# Shaping a minibinder for dTDP-4-dehydrorhamnose reductase

How can a small protein grip a surface that mixes charges, exposed backbone and greasy side chains? This site on dTDP-4-dehydrorhamnose reductase has all three, and any polar group buried there needs a partner to replace water.

Target: MKHILVTGANGQLGKTFQEIASQYPGYQFTFTDVDELNITDADAVNQYLGAQTFDACINCAAYTAVDKAEADEDNAFLLNFQAPLFLAEACSNQGTQYIHISTDYVFDGKACVPYTEEDDASPSTIYGSSKMRGEAAALSANPSTVVIRTSWLYSKYGVNFVSRMQELMAEKESLSIVFDQVGTPTYALDLAKAILSMLDFKYEKLDEIGGIYHYSNEGVASWYDFAVAIKSLSGSQCKLEPITSEAYPTAAERPSYSVLNKGKIKNVFGLEIPYWKDSLQACIGK

Starting binder, 87 residues: SSSARRRRRRRERRRLLQLIQLFRRLRAEFRQLLARAPEEQRPELRKRMREVLSEAWDRIREARAEYDEDTDQVVVAPDDDDFDDFF

Structure prediction before any mutation:
Amino acid sequence: MKHILVTGANGQLGKTFQEIASQYPGYQFTFTDVDELNITDADAVNQYLGAQTFDACINCAAYTAVDKAEADEDNAFLLNFQAPLFLAEACSNQGTQYIHISTDYVFDGKACVPYTEEDDASPSTIYGSSKMRGEAAALSANPSTVVIRTSWLYSKYGVNFVSRMQELMAEKESLSIVFDQVGTPTYALDLAKAILSMLDFKYEKLDEIGGIYHYSNEGVASWYDFAVAIKSLSGSQCKLEPITSEAYPTAAERPSYSVLNKGKIKNVFGLEIPYWKDSLQACIGK
Amino acid sequence: SSSARRRRRRRERRRLLQLIQLFRRLRAEFRQLLARAPEEQRPELRKRMREVLSEAWDRIREARAEYDEDTDQVVVAPDDDDFDDFF
Repeated sequence: MKHILVTGANGQLGKTFQEIASQYPGYQFTFTDVDELNITDADAVNQYLGAQTFDACINCAAYTAVDKAEADEDNAFLLNFQAPLFLAEACSNQGTQYIHISTDYVFDGKACVPYTEEDDASPSTIYGSSKMRGEAAALSANPSTVVIRTSWLYSKYGVNFVSRMQELMAEKESLSIVFDQVGTPTYALDLAKAILSMLDFKYEKLDEIGGIYHYSNEGVASWYDFAVAIKSLSGSQCKLEPITSEAYPTAAERPSYSVLNKGKIKNVFGLEIPYWKDSLQACIGK
Repeated sequence: SSSARRRRRRRERRRLLQLIQLFRRLRAEFRQLLARAPEEQRPELRKRMREVLSEAWDRIREARAEYDEDTDQVVVAPDDDDFDDFF
């Protein structure tokens, strides 16, 4: 029986873990969000983790408002840098495996080949910088930390690109979607199952698997291609027009290319990663 | 007409871009001021920075809303401004 703490339980990934928890009878989950555990309060973290023991802590909490972070730097760093530091320290003190979720925004987006974990981080945004600092802080405080960088997360829960596109396609006759930003969607269900599979993986010491891993669905898409697939699966008649980023200025600079290479996580953990269109069909298909 | 509508959209996009550029310049200037300021002055400068940048951000949001209303809405990446869902 493994006892798993999940923070950020009301977000997309947290709700996904709640959905699948009964499929993993070997795991006992404790779900928290800010009302149960404020991870930005170091004393609260130490008291909570000091009162109980966990085999793993999966931190699904993050400041994810990419454009707003440009004007809200202190809160972005509080949640994305300091809170992971507090959790990683507390986990190290009791021998808890810390699983930290990070982002493709740690890269500047100027590559033309998929990013590996050996490529230098060079964020262009406050969001990316705050997440990069959180990765470094967690690994420094707890070398057994497993950092998982993902991209374009979506789910059946909350606001995400899939739910927003479905809403807009029902309201509008046409939409314009950028096609010069290229990456890979990640279905939260696939990511959640991958994380739990990694917790089952046999290793002699926790620090043997510590480090940074990339995870997304397989494949490559622009946001426009993602929208076209959503339209097709939804049966919408909304007309989609591809445009460039120049036509849609944003406060945070979006990366032109953020495709992640998943070779490491597949090699180390033996994972099989679904193709992004297949996962999208599983999410919204009828 | 379609010509007048295209001209209005171009003006709104230019205004949005100008506001974003102003915001970035203000932030860069405040960071320089903060880096050079005596340590005892930094908390007050940081508070002022937040106030000024928050006002500039509000103008960007207003210009974005106008541009989105006057176009066939453009969607890039979702901006999750529901910060409280993760606490």

All structures and outcomes here are computed rather than measured. Each design alters the template, the best binder so far.

## I20M, Q73E, D80E, F83Y

Binder I20, in the first helix, rests on target P249, T250 and A251. In the binder's tail, Q73 grazes target S174–S176, D80 grazes target T64 and A65, and F83 lacks a steady partner. Gain, loss or neutral?

Prediction: Loss. No reliable pose emerges, and no single change can be blamed.

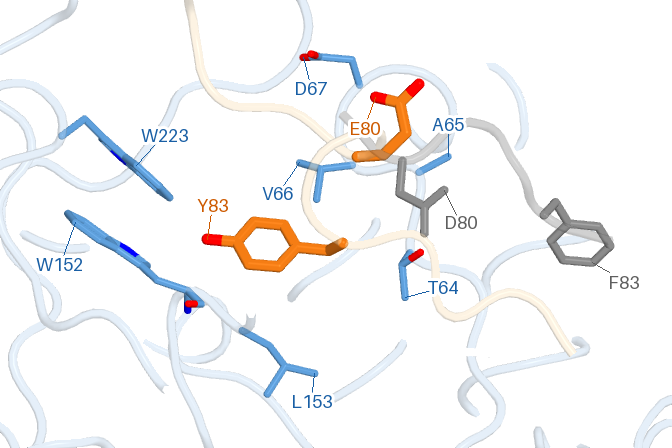
D80E and F83Y near target T64–D67, with old side chains gray, new ones orange and target residues blue. Here and below, any dashes link polar atoms that lie close in one sampled model; the description keeps to bonds found in a majority of the models.

## M49K, R64G, D79S, F83V

Binder R64, in the second helix, hydrogen-bonds to target Y248 and P249; tail residue D79 bonds to target V66 and D67. Binder M49 and F83 lack steady partners. Which word describes the effect?

Prediction: Decline. Binder K49 pairs with target E73, but the bonds lost at 64 and 79 probably matter more.

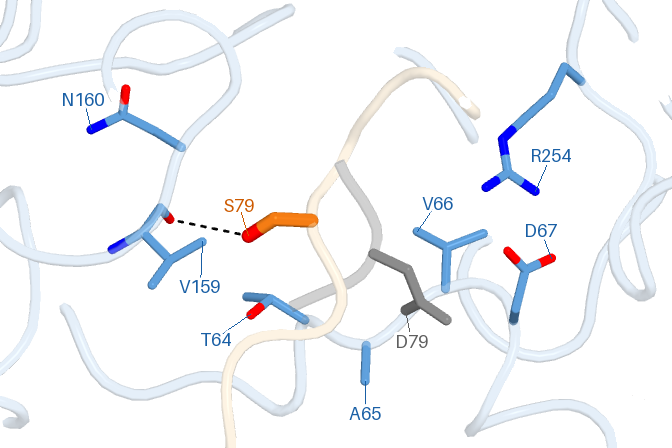
D79S near target A65, V66 and D67.

## I20A

Would shrinking binder I20, which lies against target P249–A251, strengthen the grip?

Prediction: No, it weakens greatly. The binder finds no dependable placement, suggesting that this loop needs isoleucine's bulk and shape.

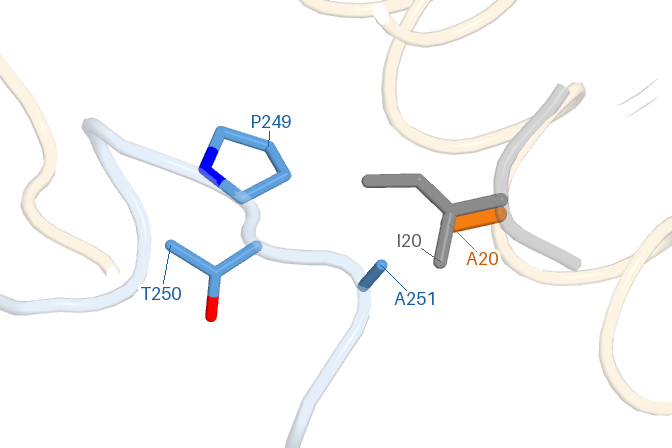
I20A, laid onto the earlier pose, beside target P249–A251.

## F83M, D85K

In the binder's tail, F83 has no lasting contact and D85 skims target N10 and G11. Would these changes tighten or loosen the grip?

Prediction: Neither, likely. The pose shifts, but both new side chains remain peripheral.

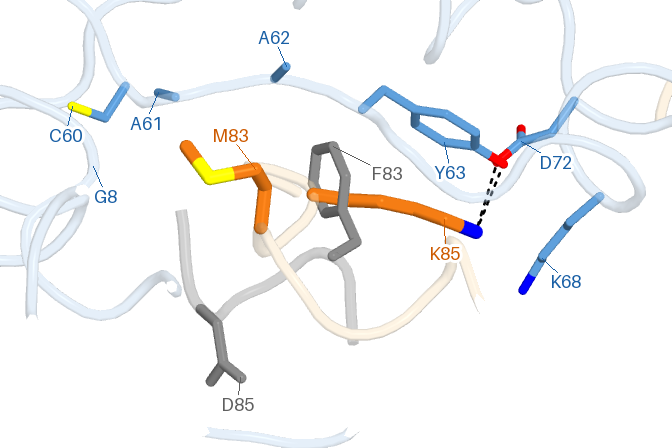
D85K and F83M near target Y63, with the old binder laid onto the new pose.

## V76F, D85S

Binder V76 brushes the patch around target F161 and W223; binder D85 skims target N10 and G11. What is the consequence?

Prediction: Essentially unaltered binding. Binder F76 settles against both aromatic rings, so the contacts leave the result unexplained.

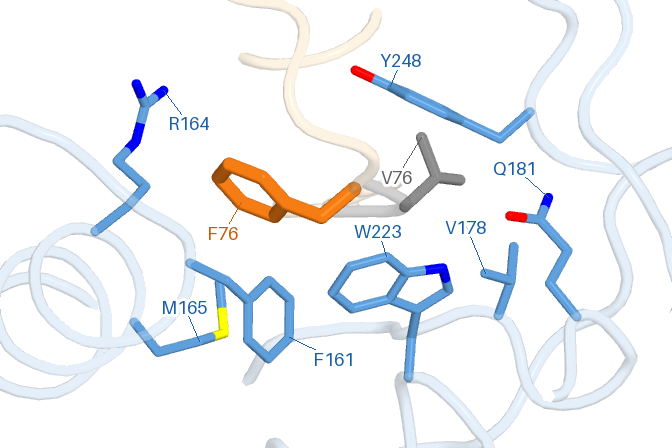
V76F beside target F161 and W223.

## F23Y

Binder F23, in the first helix, leans on target E70 and A71. Is tyrosine an improvement?

Prediction: No, a large step backward. No convincing pose remains, perhaps because this spot accommodates an added polar group poorly.

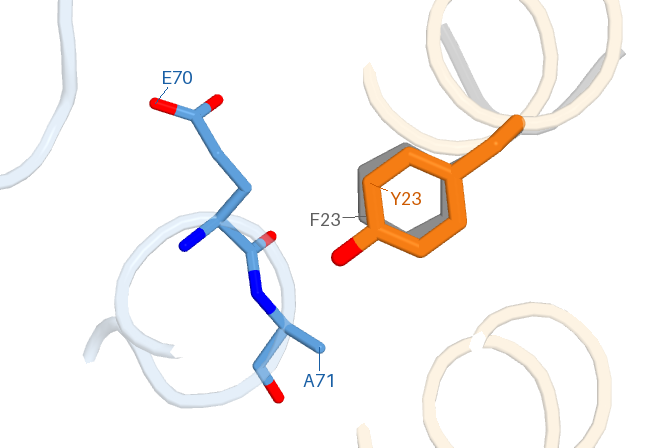
F23Y beside target E70 and A71.

## I20V, D79N

Binder I20 covers target P249–A251, while binder D79 bonds to the backbone of target V66 and D67. Gain, loss or neutral?

Prediction: Loss. Valine no longer reaches target A251, and asparagine drops the backbone bonds; either could be responsible.

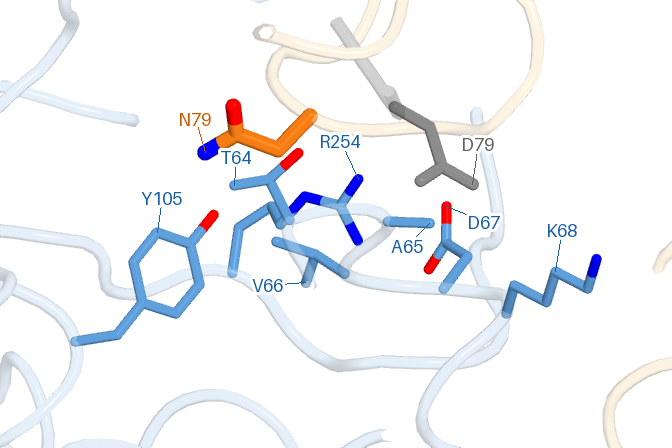
D79N near target V66 and D67.

## I20K, F87Y

Binder I20 sits on target P249–A251, and the binder's terminal F87 on target L79. What happens to binding?

Prediction: Decline, and a steep one. The pose becomes uncertain. Burying lysine's charge is a plausible cause, though it is not tested alone.

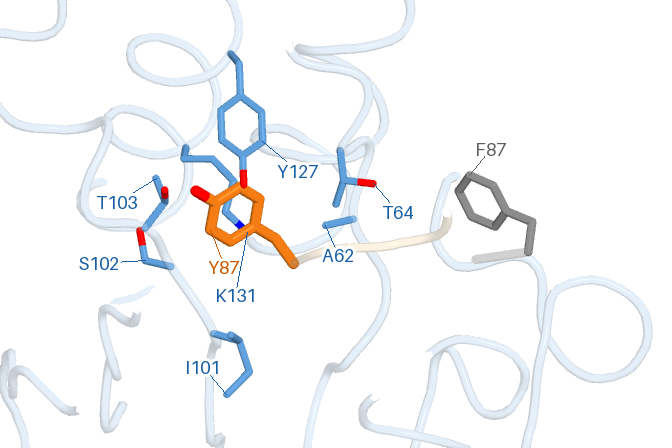
F87Y, laid onto the earlier pose, near target T64 and Y127.

## D72L, D85E

In the binder's tail, D72 hydrogen-bonds to target S174 and D85 grazes target N10 and G11. Would these changes strengthen the grip?

Prediction: No, binding stays roughly where it was. Both replacements make only glancing contact, suggesting that the lost bond contributes little.

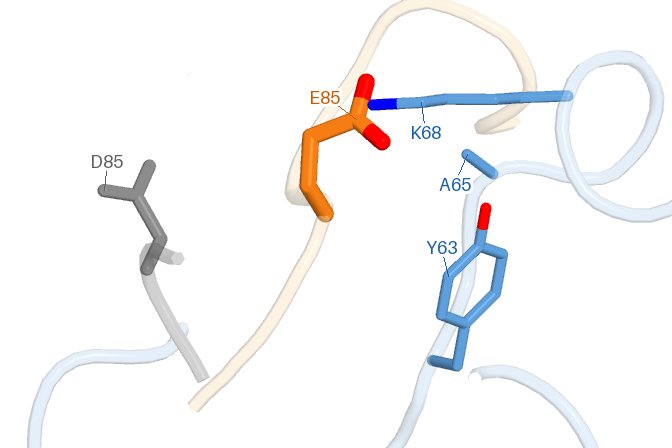
D85E near target Y63, A65 and K68, with the old binder laid onto the new pose.

## V75D, V76P

Binder V75 lightly touches target S176 and V178; its tail neighbour V76 brushes the patch around target W223. Would the grip tighten or loosen?

Prediction: Tighten, greatly. This becomes the template. In a shifted pose, binder D75 forms a salt bridge with target R254 and meets target Y248, despite the nearby negative charge of target D67. Binder P76 rests on target W223, and binder R13 pairs with target E246. Charge pairing and a stiffer tail may both help.

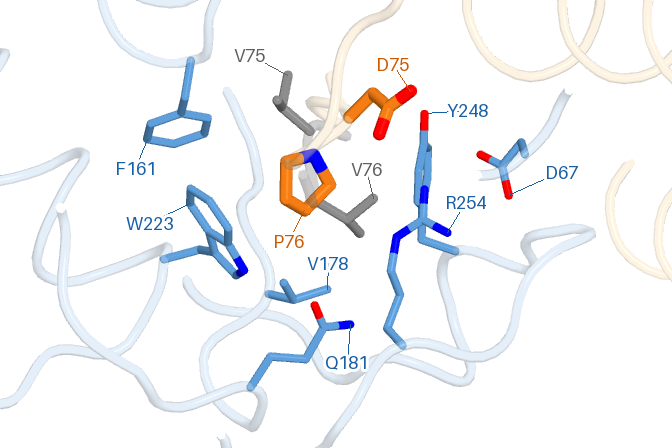
V75D and V76P among target W223, Y248 and R254.

## W57Y

Binder W57, in the second helix, contacts target D67, K68, A71 and A251. What does a smaller ring bring?

Prediction: Enhanced binding, and the change is kept. Tyrosine gives up target A251 but hydrogen-bonds to the backbone of target K68, which probably repays the lost packing.

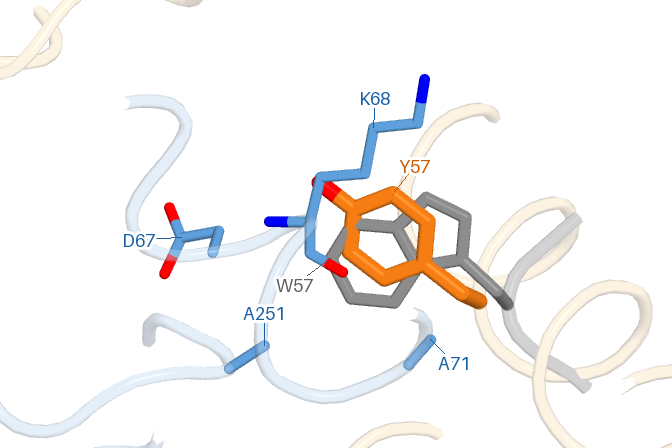
W57Y among target D67, K68, A71 and A251.

## R64V, F87V

Binder R64 lies on target Y248 and bonds to the backbone of target P249. Binder F87 now contacts a patch including target V34, I39 and L79. Do valines improve on the template?

Prediction: No, a step backward. Both retain only faint contact, probably for lack of reach.

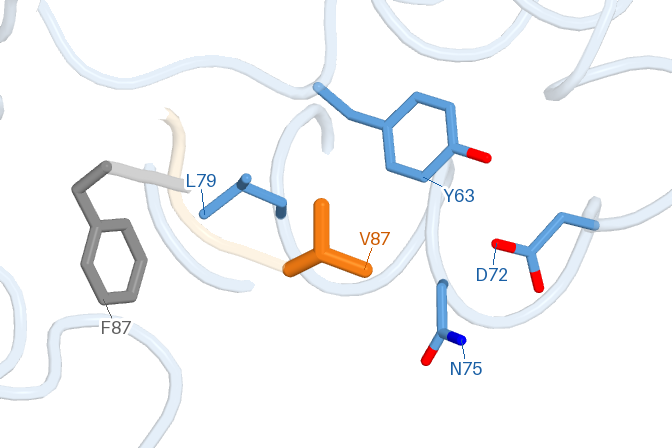
F87V near target L79, with the old binder laid onto the new pose.

## D72G, A77E, P78V, D85Y

In the binder's tail, D72 now engages target K172, L175 and S176, A77 grazes target R254, P78 meets target V159 and N160, and D85 lacks a steady partner. Gain, loss or neutral?

Prediction: Gain, and all four enter the template. Glycine keeps a backbone bond to target S176. Glutamate hydrogen-bonds to target Y105 and lies against R254, valine adds target R164, and tyrosine covers target Y63 and L79. The broader contact probably helps, but credit cannot be divided.

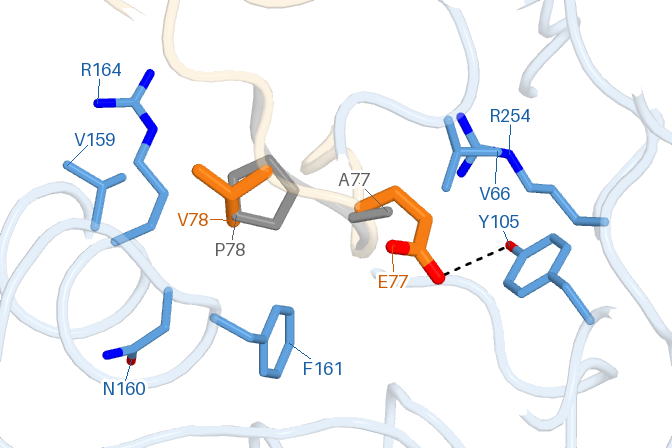
P78V and A77E near target Y105, R164 and R254.

## F23H, E69P, V74F, D75S

Binder F23 rests on target E70 and A71, and binder V74 nestles among target M165, L168, L175 and I177. Binder E69 and D75 pair with target K172 and R254, respectively. Which word describes the effect?

Prediction: Decline, a large one. Histidine keeps its packing, but the pose shifts, both salt bridges vanish and phenylalanine leaves the hydrophobic pocket, perhaps being too bulky.

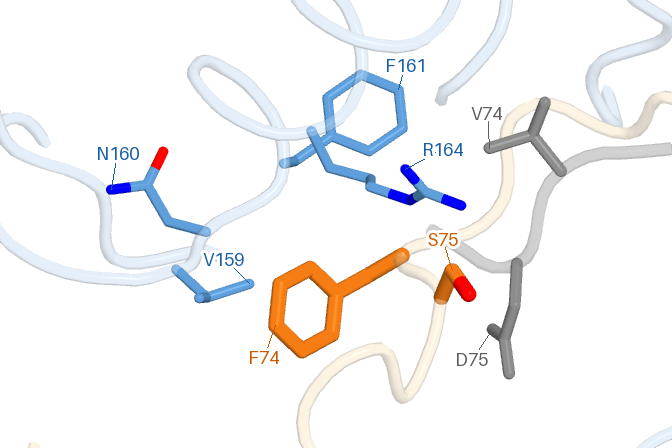
V74F and D75S near target F161 and R164, with the old binder laid onto the new pose.

## R13L, R64W, Y85H, F87Y

Binder R13 contacts target E246 and P249, binder R64 holds target Y248–T250, and binder Y85 covers target Y63 and L79. Binder F87 now lacks a steady partner. Would these changes strengthen the grip?

Prediction: No, it weakens sharply. Binder Y87 gains packing and a bond to target Y127, but histidine disengages and hydrogen bonds to target E246 and Y248 are lost, probably outweighing that gain.

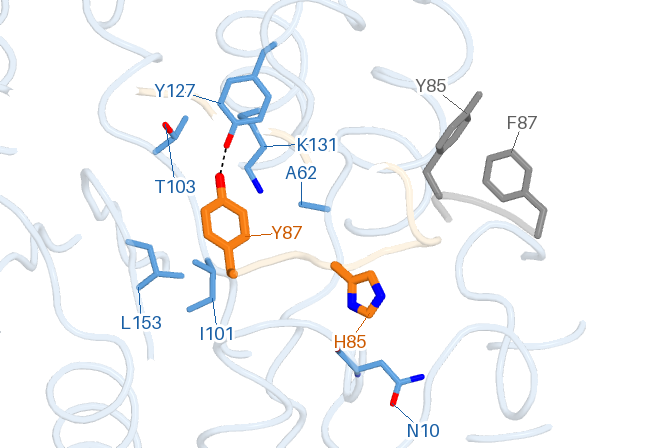
F87Y and Y85H near target A62 and Y127, with the old binder laid onto the new pose.

## What this target wants

The best design combines W57Y, D72G, V75D, V76P, A77E, P78V and D85Y, and is predicted to bind far better than the start.

Final binder: SSSARRRRRRRERRRLLQLIQLFRRLRAEFRQLLARAPEEQRPELRKRMREVLSEAYDRIREARAEYDEDTGQVDPEVDDDDFDYFF

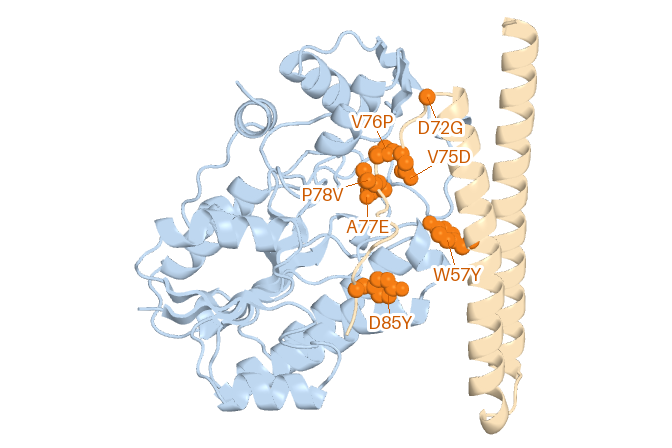
The final complex, with the target pale blue, the binder pale orange and changed side chains as orange spheres.

On the binder's helices, the predictions favor isoleucine at 20 against target P249–A251, phenylalanine at 23 against target E70 and A71, and tyrosine at 57 bonding to target K68. Single changes support all three.

Combined changes suggest the rest: arginine at 64 for target Y248 and P249, a compact hydrophobic residue at 74, acids at 75 and 77 near target R254 and Y105, proline at 76 on target W223, valine at 78 by target V159, and tyrosine at 85 on target Y63 and L79.

The predictions argue against shrinking binder I20 or adding a hydroxyl to binder F23. More tentatively, they discourage charge at 20, bulk at 74 and replacing binder R64.